The target is an RNA-binding protein from Leptotrichiaceae, possibly a single domain of it: MSKYLKTVSFWIDELIQDKDKYEIKEETQGKNLNIYVDVQKSCMGKIIGRNGNIITAIRNQINTISKKDKMNVKIIVKDI

The starting binder is a nanobody: QVQLQESGGGLVQAGGSLRLSCAASGNPVSNLEIGWYRQAPGKEREFVAGIYKRYFSYADSVKGRFTISRDNAKNTVYLQMNSLKPEDTAVYYCAAGEYTGGYQYWGQGTQVTVSS

Here is the predicted structure of the unmutated complex.
């Protein structure tokens, strides 16, 4: 699994206590990597945060790493 | 110490299906990152799919066709391979390690051959 998935999963694992309420999947094509965070709607706010501050922090950390690696990484949060 | 044993390889026609198994001993598969890699003749070993807890990883070349799964009671990880193509022909390796580390343990490999 990529270091990007490991970084995202570390955040989600800390934010959501009930591990049955989410799954994370990554799909790669060359320099493009998509990370899908499938989460129950009741937990969406824990990942997004007030005014989007939590998801923005996660994306900024990932973008700092991905820019250095010349990778295009997207984090997609969906309800299940 | 973790030991891995692959099975389920063979010869199959294009469009067919195979299910690979990776039986682990020494540690529960629920505590391990387990991945499938493949190596075709003259090519570098490439990542195929991985599983840890509820986290899944797929190479783009296999997404929608391959599914990785885990059976904790049998201490086994599976790779269901559907809609097989000749370019899927390779030796498939199971690998395991700690989620924060690299893959430290490798199986012997199982041959998958897809005929046109």

Numbering is sequential along each chain, not by an antibody scheme. The site spans the target's N-terminal Met1, a helix carrying Lys6 and Ser9, and a strand running through Glu23 to Gln29. The binder's CDR2 and the framework just after it pair with that strand through backbone hydrogen bonds, while CDR1 and CDR3 reach Met1 and the helix.

All structures and outcomes here are computed, not measured. Each round alters the incumbent, the best design so far.

## Round 1: Ala59Glu

Binder Ala59, in CDR2, only grazes target Thr28. Ala59Glu is predicted to be a large loss for binding. No reliable pose emerges. Both neighbours of position 59 hydrogen-bond to Thr28, so a longer, charged side chain may disturb the strand pairing.

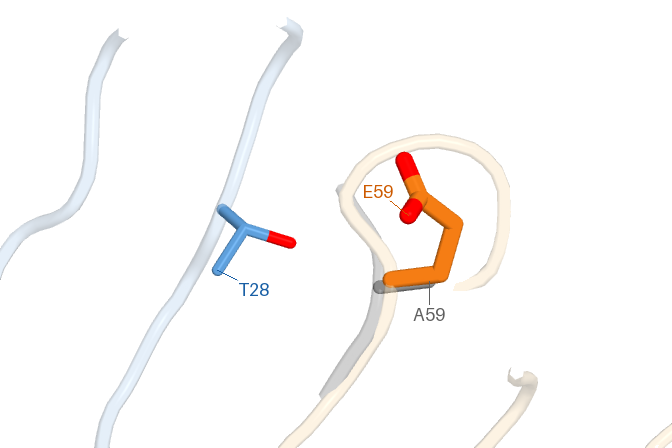
Ala59Glu beside target Thr28, with the old side chain gray, the new one orange and target residues blue. Only one of the repeated predictions is pictured each time, with dashes for its possible hydrogen bonds; some don't hold up in repeat predictions, and the text doesn't count them.

## Round 2: Gly50Asp + Tyr103Gly

Binder Gly50 in CDR2 and Tyr103 in CDR3 each brush target Met1. With Gly50Asp + Tyr103Gly, the modelled interaction is severely undermined. The complex is too uncertain to read. Adding a charge near methionine or removing a ring could each be costly, and the pair cannot separate them.

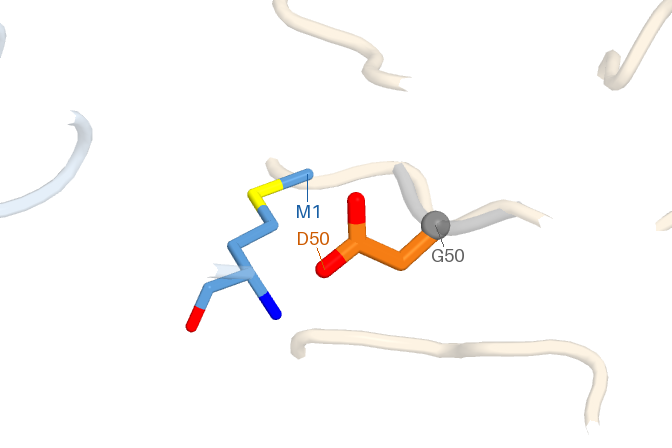
Gly50Asp near target Met1, with the variant laid onto the earlier pose.

## Round 3: Tyr52Asp + Tyr99Phe

Binder Tyr52 in CDR2 rests against target Met1. Tyr99 in CDR3 lies on target Lys6, bonds to it through its backbone, and hydrogen-bonds to target Ser9. The binder bearing Tyr52Asp + Tyr99Phe falls far below the incumbent in the prediction. It has no dependable pose, and either the lost ring or the lost hydroxyl could be responsible.

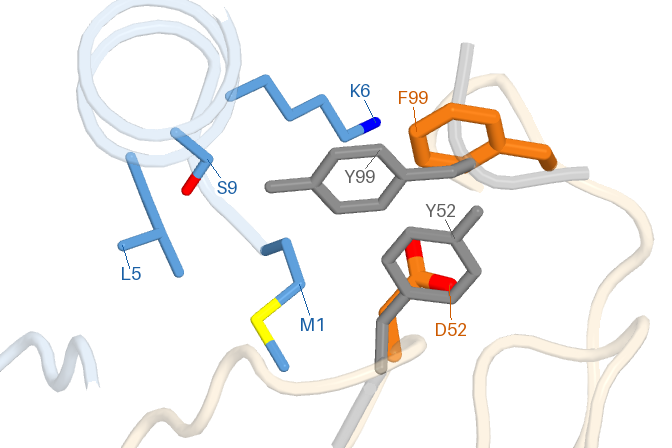
Tyr52Asp + Tyr99Phe with target Met1, Leu5, Lys6 and Ser9.

## Round 4: Phe56Tyr + Tyr58Trp

These CDR2 residues lie along the target strand. Phe56 contacts target Glu23 and Lys25 and pairs with the backbone of Ile24 and Glu26; Tyr58 contacts Lys25 and pairs with Glu26 and Thr28. Swapping in Phe56Tyr + Tyr58Trp is expected to make a stronger binder, and both are carried forward.

The backbone bonds persist, Tyr56 keeps the old packing, and Trp58 loses the Lys25 contact in this model. These contacts do not explain the gain, and neither replacement can be credited alone.

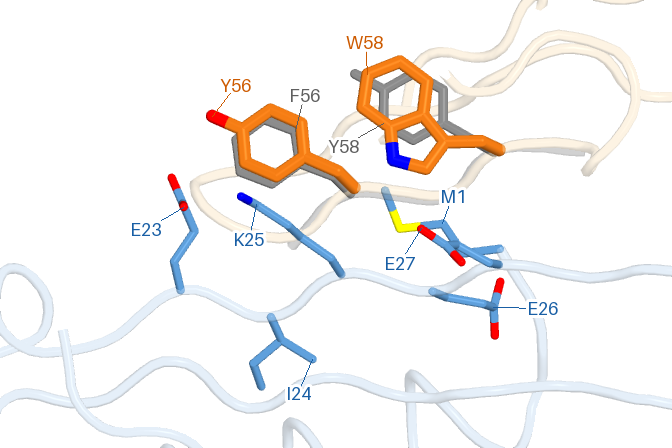
Phe56Tyr + Tyr58Trp along target residues Glu23 to Glu27.

## Round 5: Tyr99Phe

Binder Tyr99 still meets target Lys6 and Ser9. In the Tyr99Phe variant, the predicted bond with the target is far weaker than in the incumbent. No trustworthy pose remains. Only the hydroxyl is removed, suggesting that its hydrogen bond to Ser9 anchors CDR3. This replacement may also have sufficed to spoil round 3.

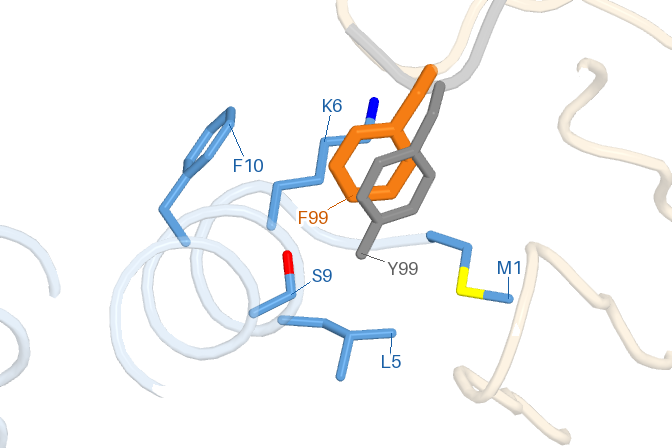
Tyr99Phe with target Met1, Leu5, Lys6, Ser9 and Phe10.

## Round 6: Tyr55His + Ser57His

In CDR2, binder Tyr55 sits among target Met1, Ser9, Tyr22 and Ile24 and hydrogen-bonds to Asp13. Binder Ser57 touches and hydrogen-bonds to target Glu26. Tyr55His + Ser57His is a heavy loss for computed binding. The placement becomes uncertain. Histidine may be too polar at 55, too bulky at 57, or both.

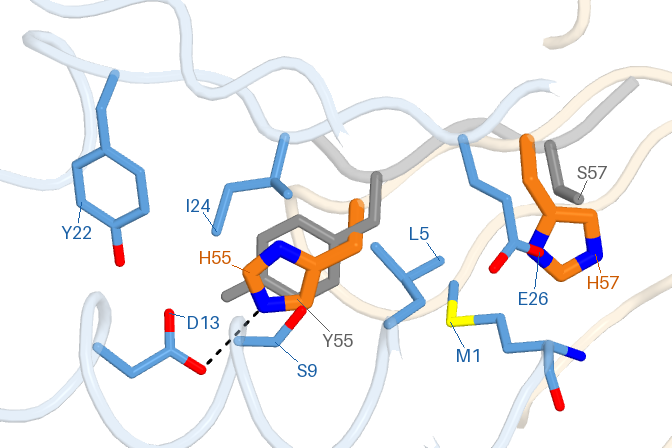
Tyr55His + Ser57His with target residues including Asp13, Ile24 and Glu26.

## Round 7: Ser57Phe

Binder Ser57 offers a small hydroxyl-bearing side chain to target Glu26. Due to Ser57Phe, the predicted interaction is badly undermined. The model finds no convincing arrangement. Phenylalanine cannot supply a side-chain hydrogen bond and probably crowds the paired strands.

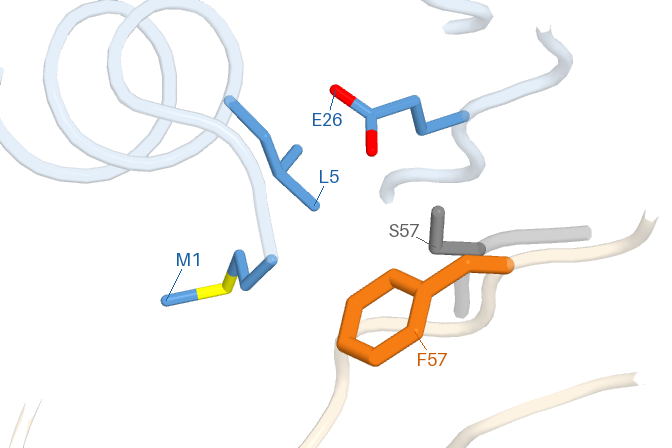
Ser57Phe with target Met1, Leu5 and Glu26.

## Round 8: Tyr55Phe + Tyr56Arg

Binder Tyr55 lies between the target's helix and strand, bonded to Asp13, while Tyr56 covers target Glu23 and Lys25. The binder bearing Tyr55Phe + Tyr56Arg is predicted to underperform the incumbent by a wide margin. Its pose is unresolved. Arginine might be repelled by Lys25, but a hydroxyl disappears at 55 too, so the cause stays open.

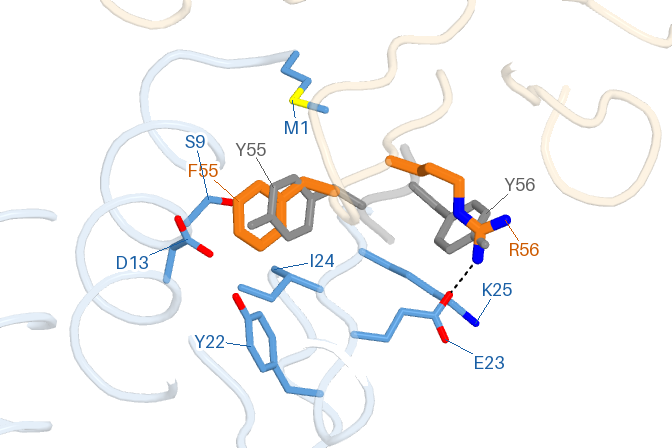
Tyr55Phe + Tyr56Arg with target residues including Asp13, Glu23 and Lys25.

## Round 9: Tyr55Phe

Taken alone, this replacement removes the group through which binder Tyr55 bonds to target Asp13. Swapping in Tyr55Phe leaves a stronger binder in the model, and it becomes the incumbent.

Phe55 keeps the packing on target Met1, Ser9, Tyr22 and Ile24 without that bond. This largely nonpolar pocket may prefer a plain ring, since a hydrogen bond need not repay the cost of taking a hydroxyl out of water. Arg56 now looks like the problem in round 8.

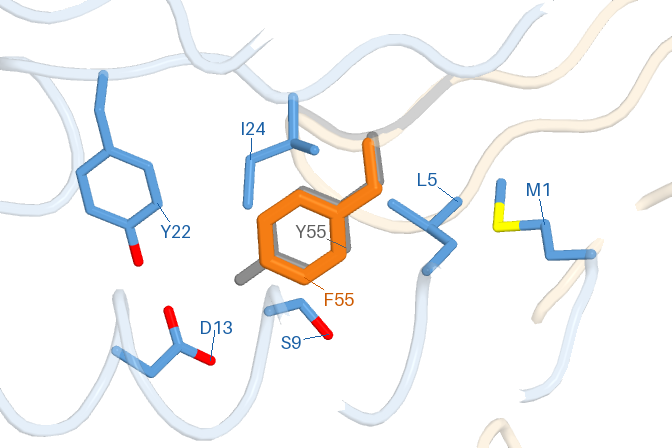
Tyr55Phe among target Met1, Leu5, Ser9, Asp13, Tyr22 and Ile24.

## Round 10: Phe55Leu

Binder Phe55 occupies the pocket lined by target Met1, Ser9, Tyr22 and Ile24. In the Phe55Leu variant, the computed bond is weaker than in the incumbent. Leucine reaches target Leu5 but loses Tyr22, and binder Tyr99 loses its hydrogen bond to Ser9. Shape seems to matter here as well as hydrophobicity.

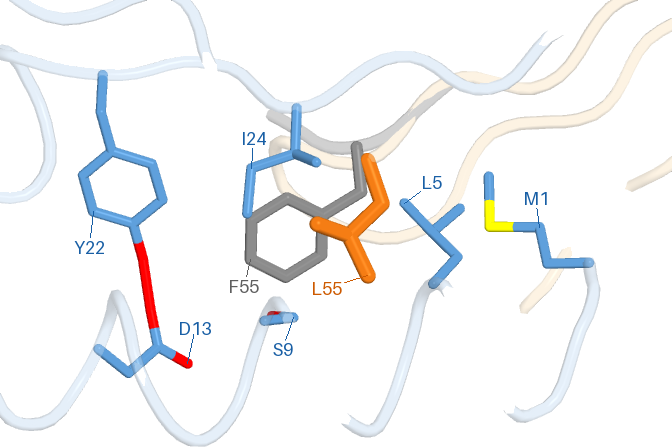
Phe55Leu among target Met1, Leu5, Ser9, Asp13, Tyr22 and Ile24.

## Round 11: Tyr56Leu

Binder Tyr56 lies against target Lys25 and pairs with the backbone of Ile24 and Glu26. Tyr56Leu is a major predicted loss for binding. No credible pose is found. Phenylalanine and tyrosine both serve here while leucine and apparently arginine do not, so a flat ring against the lysine probably supports the pairing.

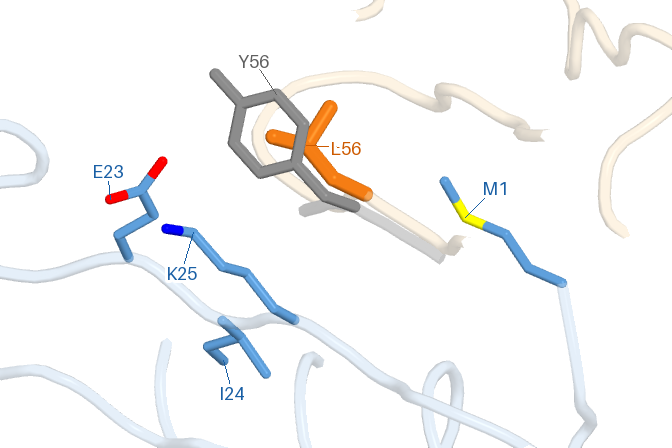
Tyr56Leu with target Met1, Glu23, Ile24 and Lys25.

## Round 12: Tyr99Phe

The incumbent now carries Phe55, and its Tyr99 retains the contacts with target Lys6 and Ser9. Due to Tyr99Phe, the modelled interaction is again deeply undermined. The pose is once more unreliable, so the apparent need for this hydroxyl holds in both backgrounds.

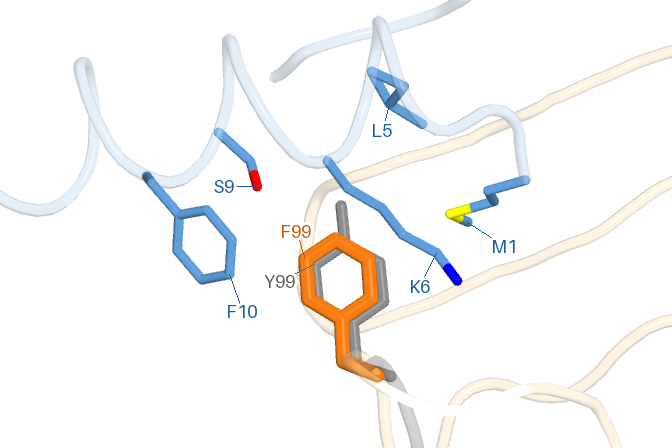
Tyr99Phe beside target Lys6, Ser9 and their neighbours.

## Round 13: Gly101His + Tyr103Phe

In CDR3, binder Gly101 skims target Lys6 and Tyr103 skims target Met1. The binder bearing Gly101His + Tyr103Phe underperforms the incumbent in the prediction. His101 makes no lasting contact, Phe103 remains marginal, and binder Tyr99 gains packing on Met1. The contacts do not account for the decline or assign it to either replacement.

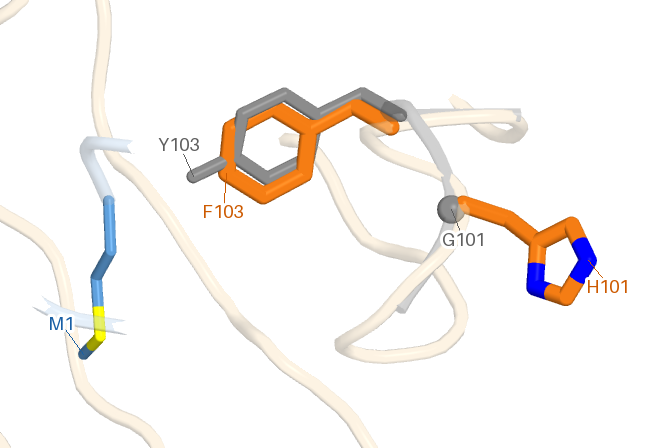
Gly101His + Tyr103Phe near target Met1.

## Round 14: Tyr52Glu

Binder Tyr52 presses against target Met1. Swapping in Tyr52Glu is expected to leave a much weaker binder. The model cannot place it with confidence. Methionine packs well against aromatic rings, and a carboxylate is probably a poor substitute, as it may also have been in round 3.

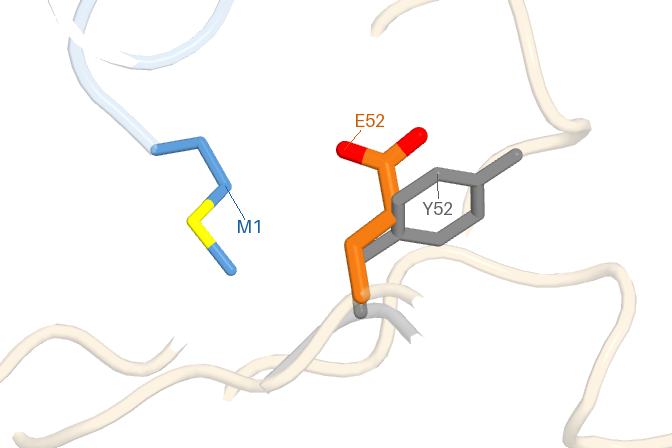
Tyr52Glu beside target Met1.

## Round 15: Tyr99Asp

Binder Tyr99 lays its ring on target Lys6 and reaches Ser9. In the Tyr99Asp variant, the predicted bond is far weaker than in the incumbent. No firm pose results. Aspartate could in principle attract the lysine, but it lacks the ring and is probably too short to stand in for the hydroxyl.

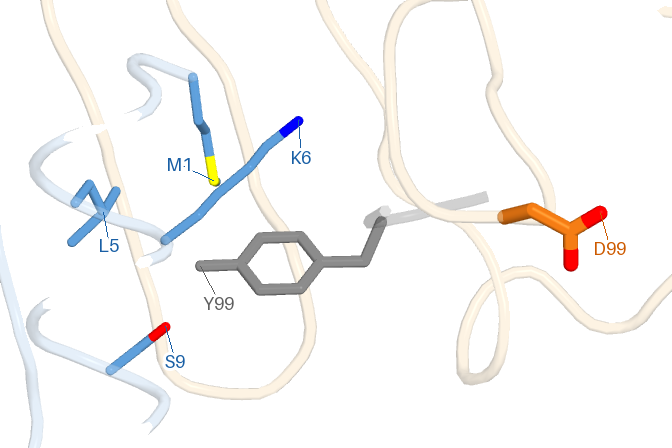
Tyr99Asp with target Met1, Leu5, Lys6 and Ser9, laid onto the earlier pose.

## Round 16: Lys53Arg

Binder Lys53, in CDR2, has no persistent contact with the target. Lys53Arg is a large predicted gain for binding and is carried forward.

Arg53 forms a salt bridge with target Asp13 and packs on target Lys19, despite their like charges. Binder Phe55 also picks up target Leu5. Since the binder's charge is unchanged, the benefit probably comes from arginine's reach and its broad guanidinium group, which suits pairing with a carboxylate.

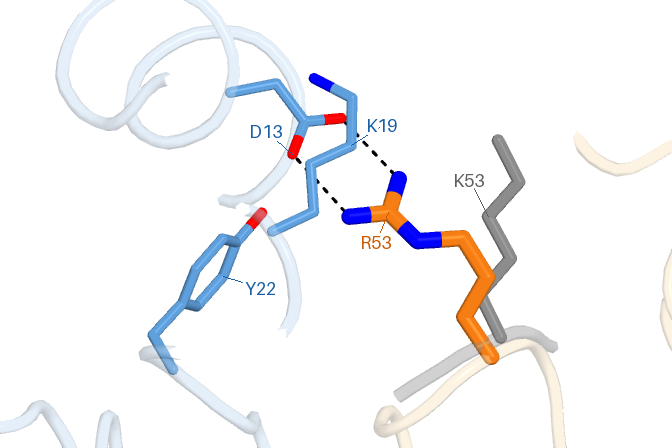
Lys53Arg with target Asp13, Lys19 and Tyr22.

## Round 17: Ser57Pro

Binder Ser57 hydrogen-bonds to target Glu26 from the middle of the paired strand. With Ser57Pro, the computed interaction is sharply undermined. The pose is left in doubt. Like phenylalanine, proline lacks the hydroxyl, and its constrained backbone may also distort the strand.

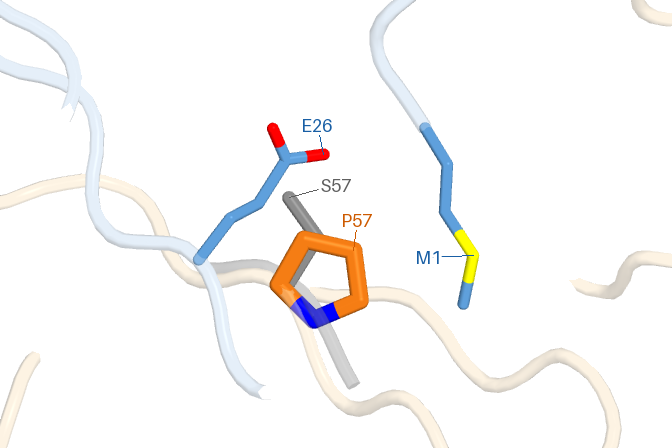
Ser57Pro with target Met1 and Glu26, laid onto the earlier pose.

## Round 18: Phe55Trp

Binder Phe55 now contacts target Met1, Leu5, Ser9, Tyr22 and Ile24. The binder bearing Phe55Trp is predicted to fall well short of the incumbent, a large loss. It has no secure pose. The double ring is probably too large for a pocket that phenylalanine already fills.

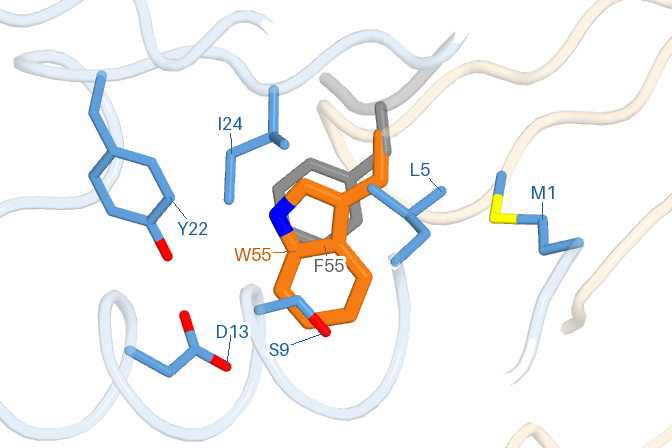
Phe55Trp among target Met1, Leu5, Ser9, Asp13, Tyr22 and Ile24.

## The final design and the target's preferences

The best design overall carries Lys53Arg + Tyr55Phe + Phe56Tyr + Tyr58Trp: QVQLQESGGGLVQAGGSLRLSCAASGNPVSNLEIGWYRQAPGKEREFVAGIYRRFYSWADSVKGRFTISRDNAKNTVYLQMNSLKPEDTAVYYCAAGEYTGGYQYWGQGTQVTVSS

Its modelled interface is confident, and its predicted binding is far better than that of the starting nanobody.

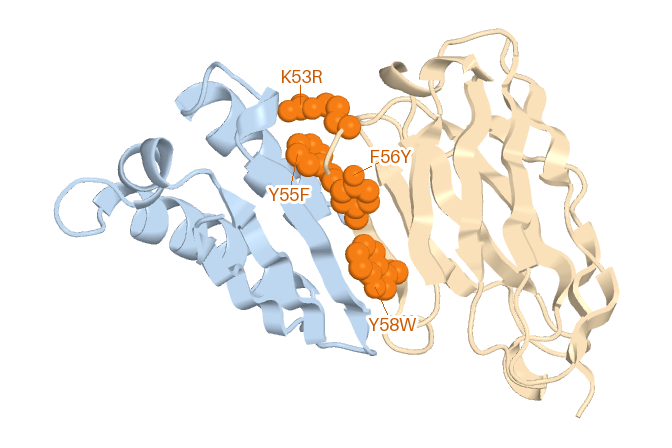
The final complex, with the target pale blue, the binder pale orange and the changed side chains as orange spheres.

The predictions favor a binder whose residues 54 to 60 pair with the target strand at Ile24, Glu26 and Thr28. Along it they favor aromatic rings at 56 and 58, beside target Lys25, and a small serine at 57 for target Glu26. Toward the helix, they favor phenylalanine in the pocket at 55, arginine at 53 for target Asp13, tyrosine at 52 against target Met1, and tyrosine with its hydroxyl at 99 for target Lys6 and Ser9. Binder Glu33, Arg54 and Lys63 add salt bridges to target Lys6, Glu23 and Glu27 respectively, though their importance is untested.

The predictions disfavor acidic side chains at binder positions 52, 59 and 99, leucine or tryptophan at 55, loss of the ring at 56, bulk or proline at 57, and removal of the hydroxyl at 99.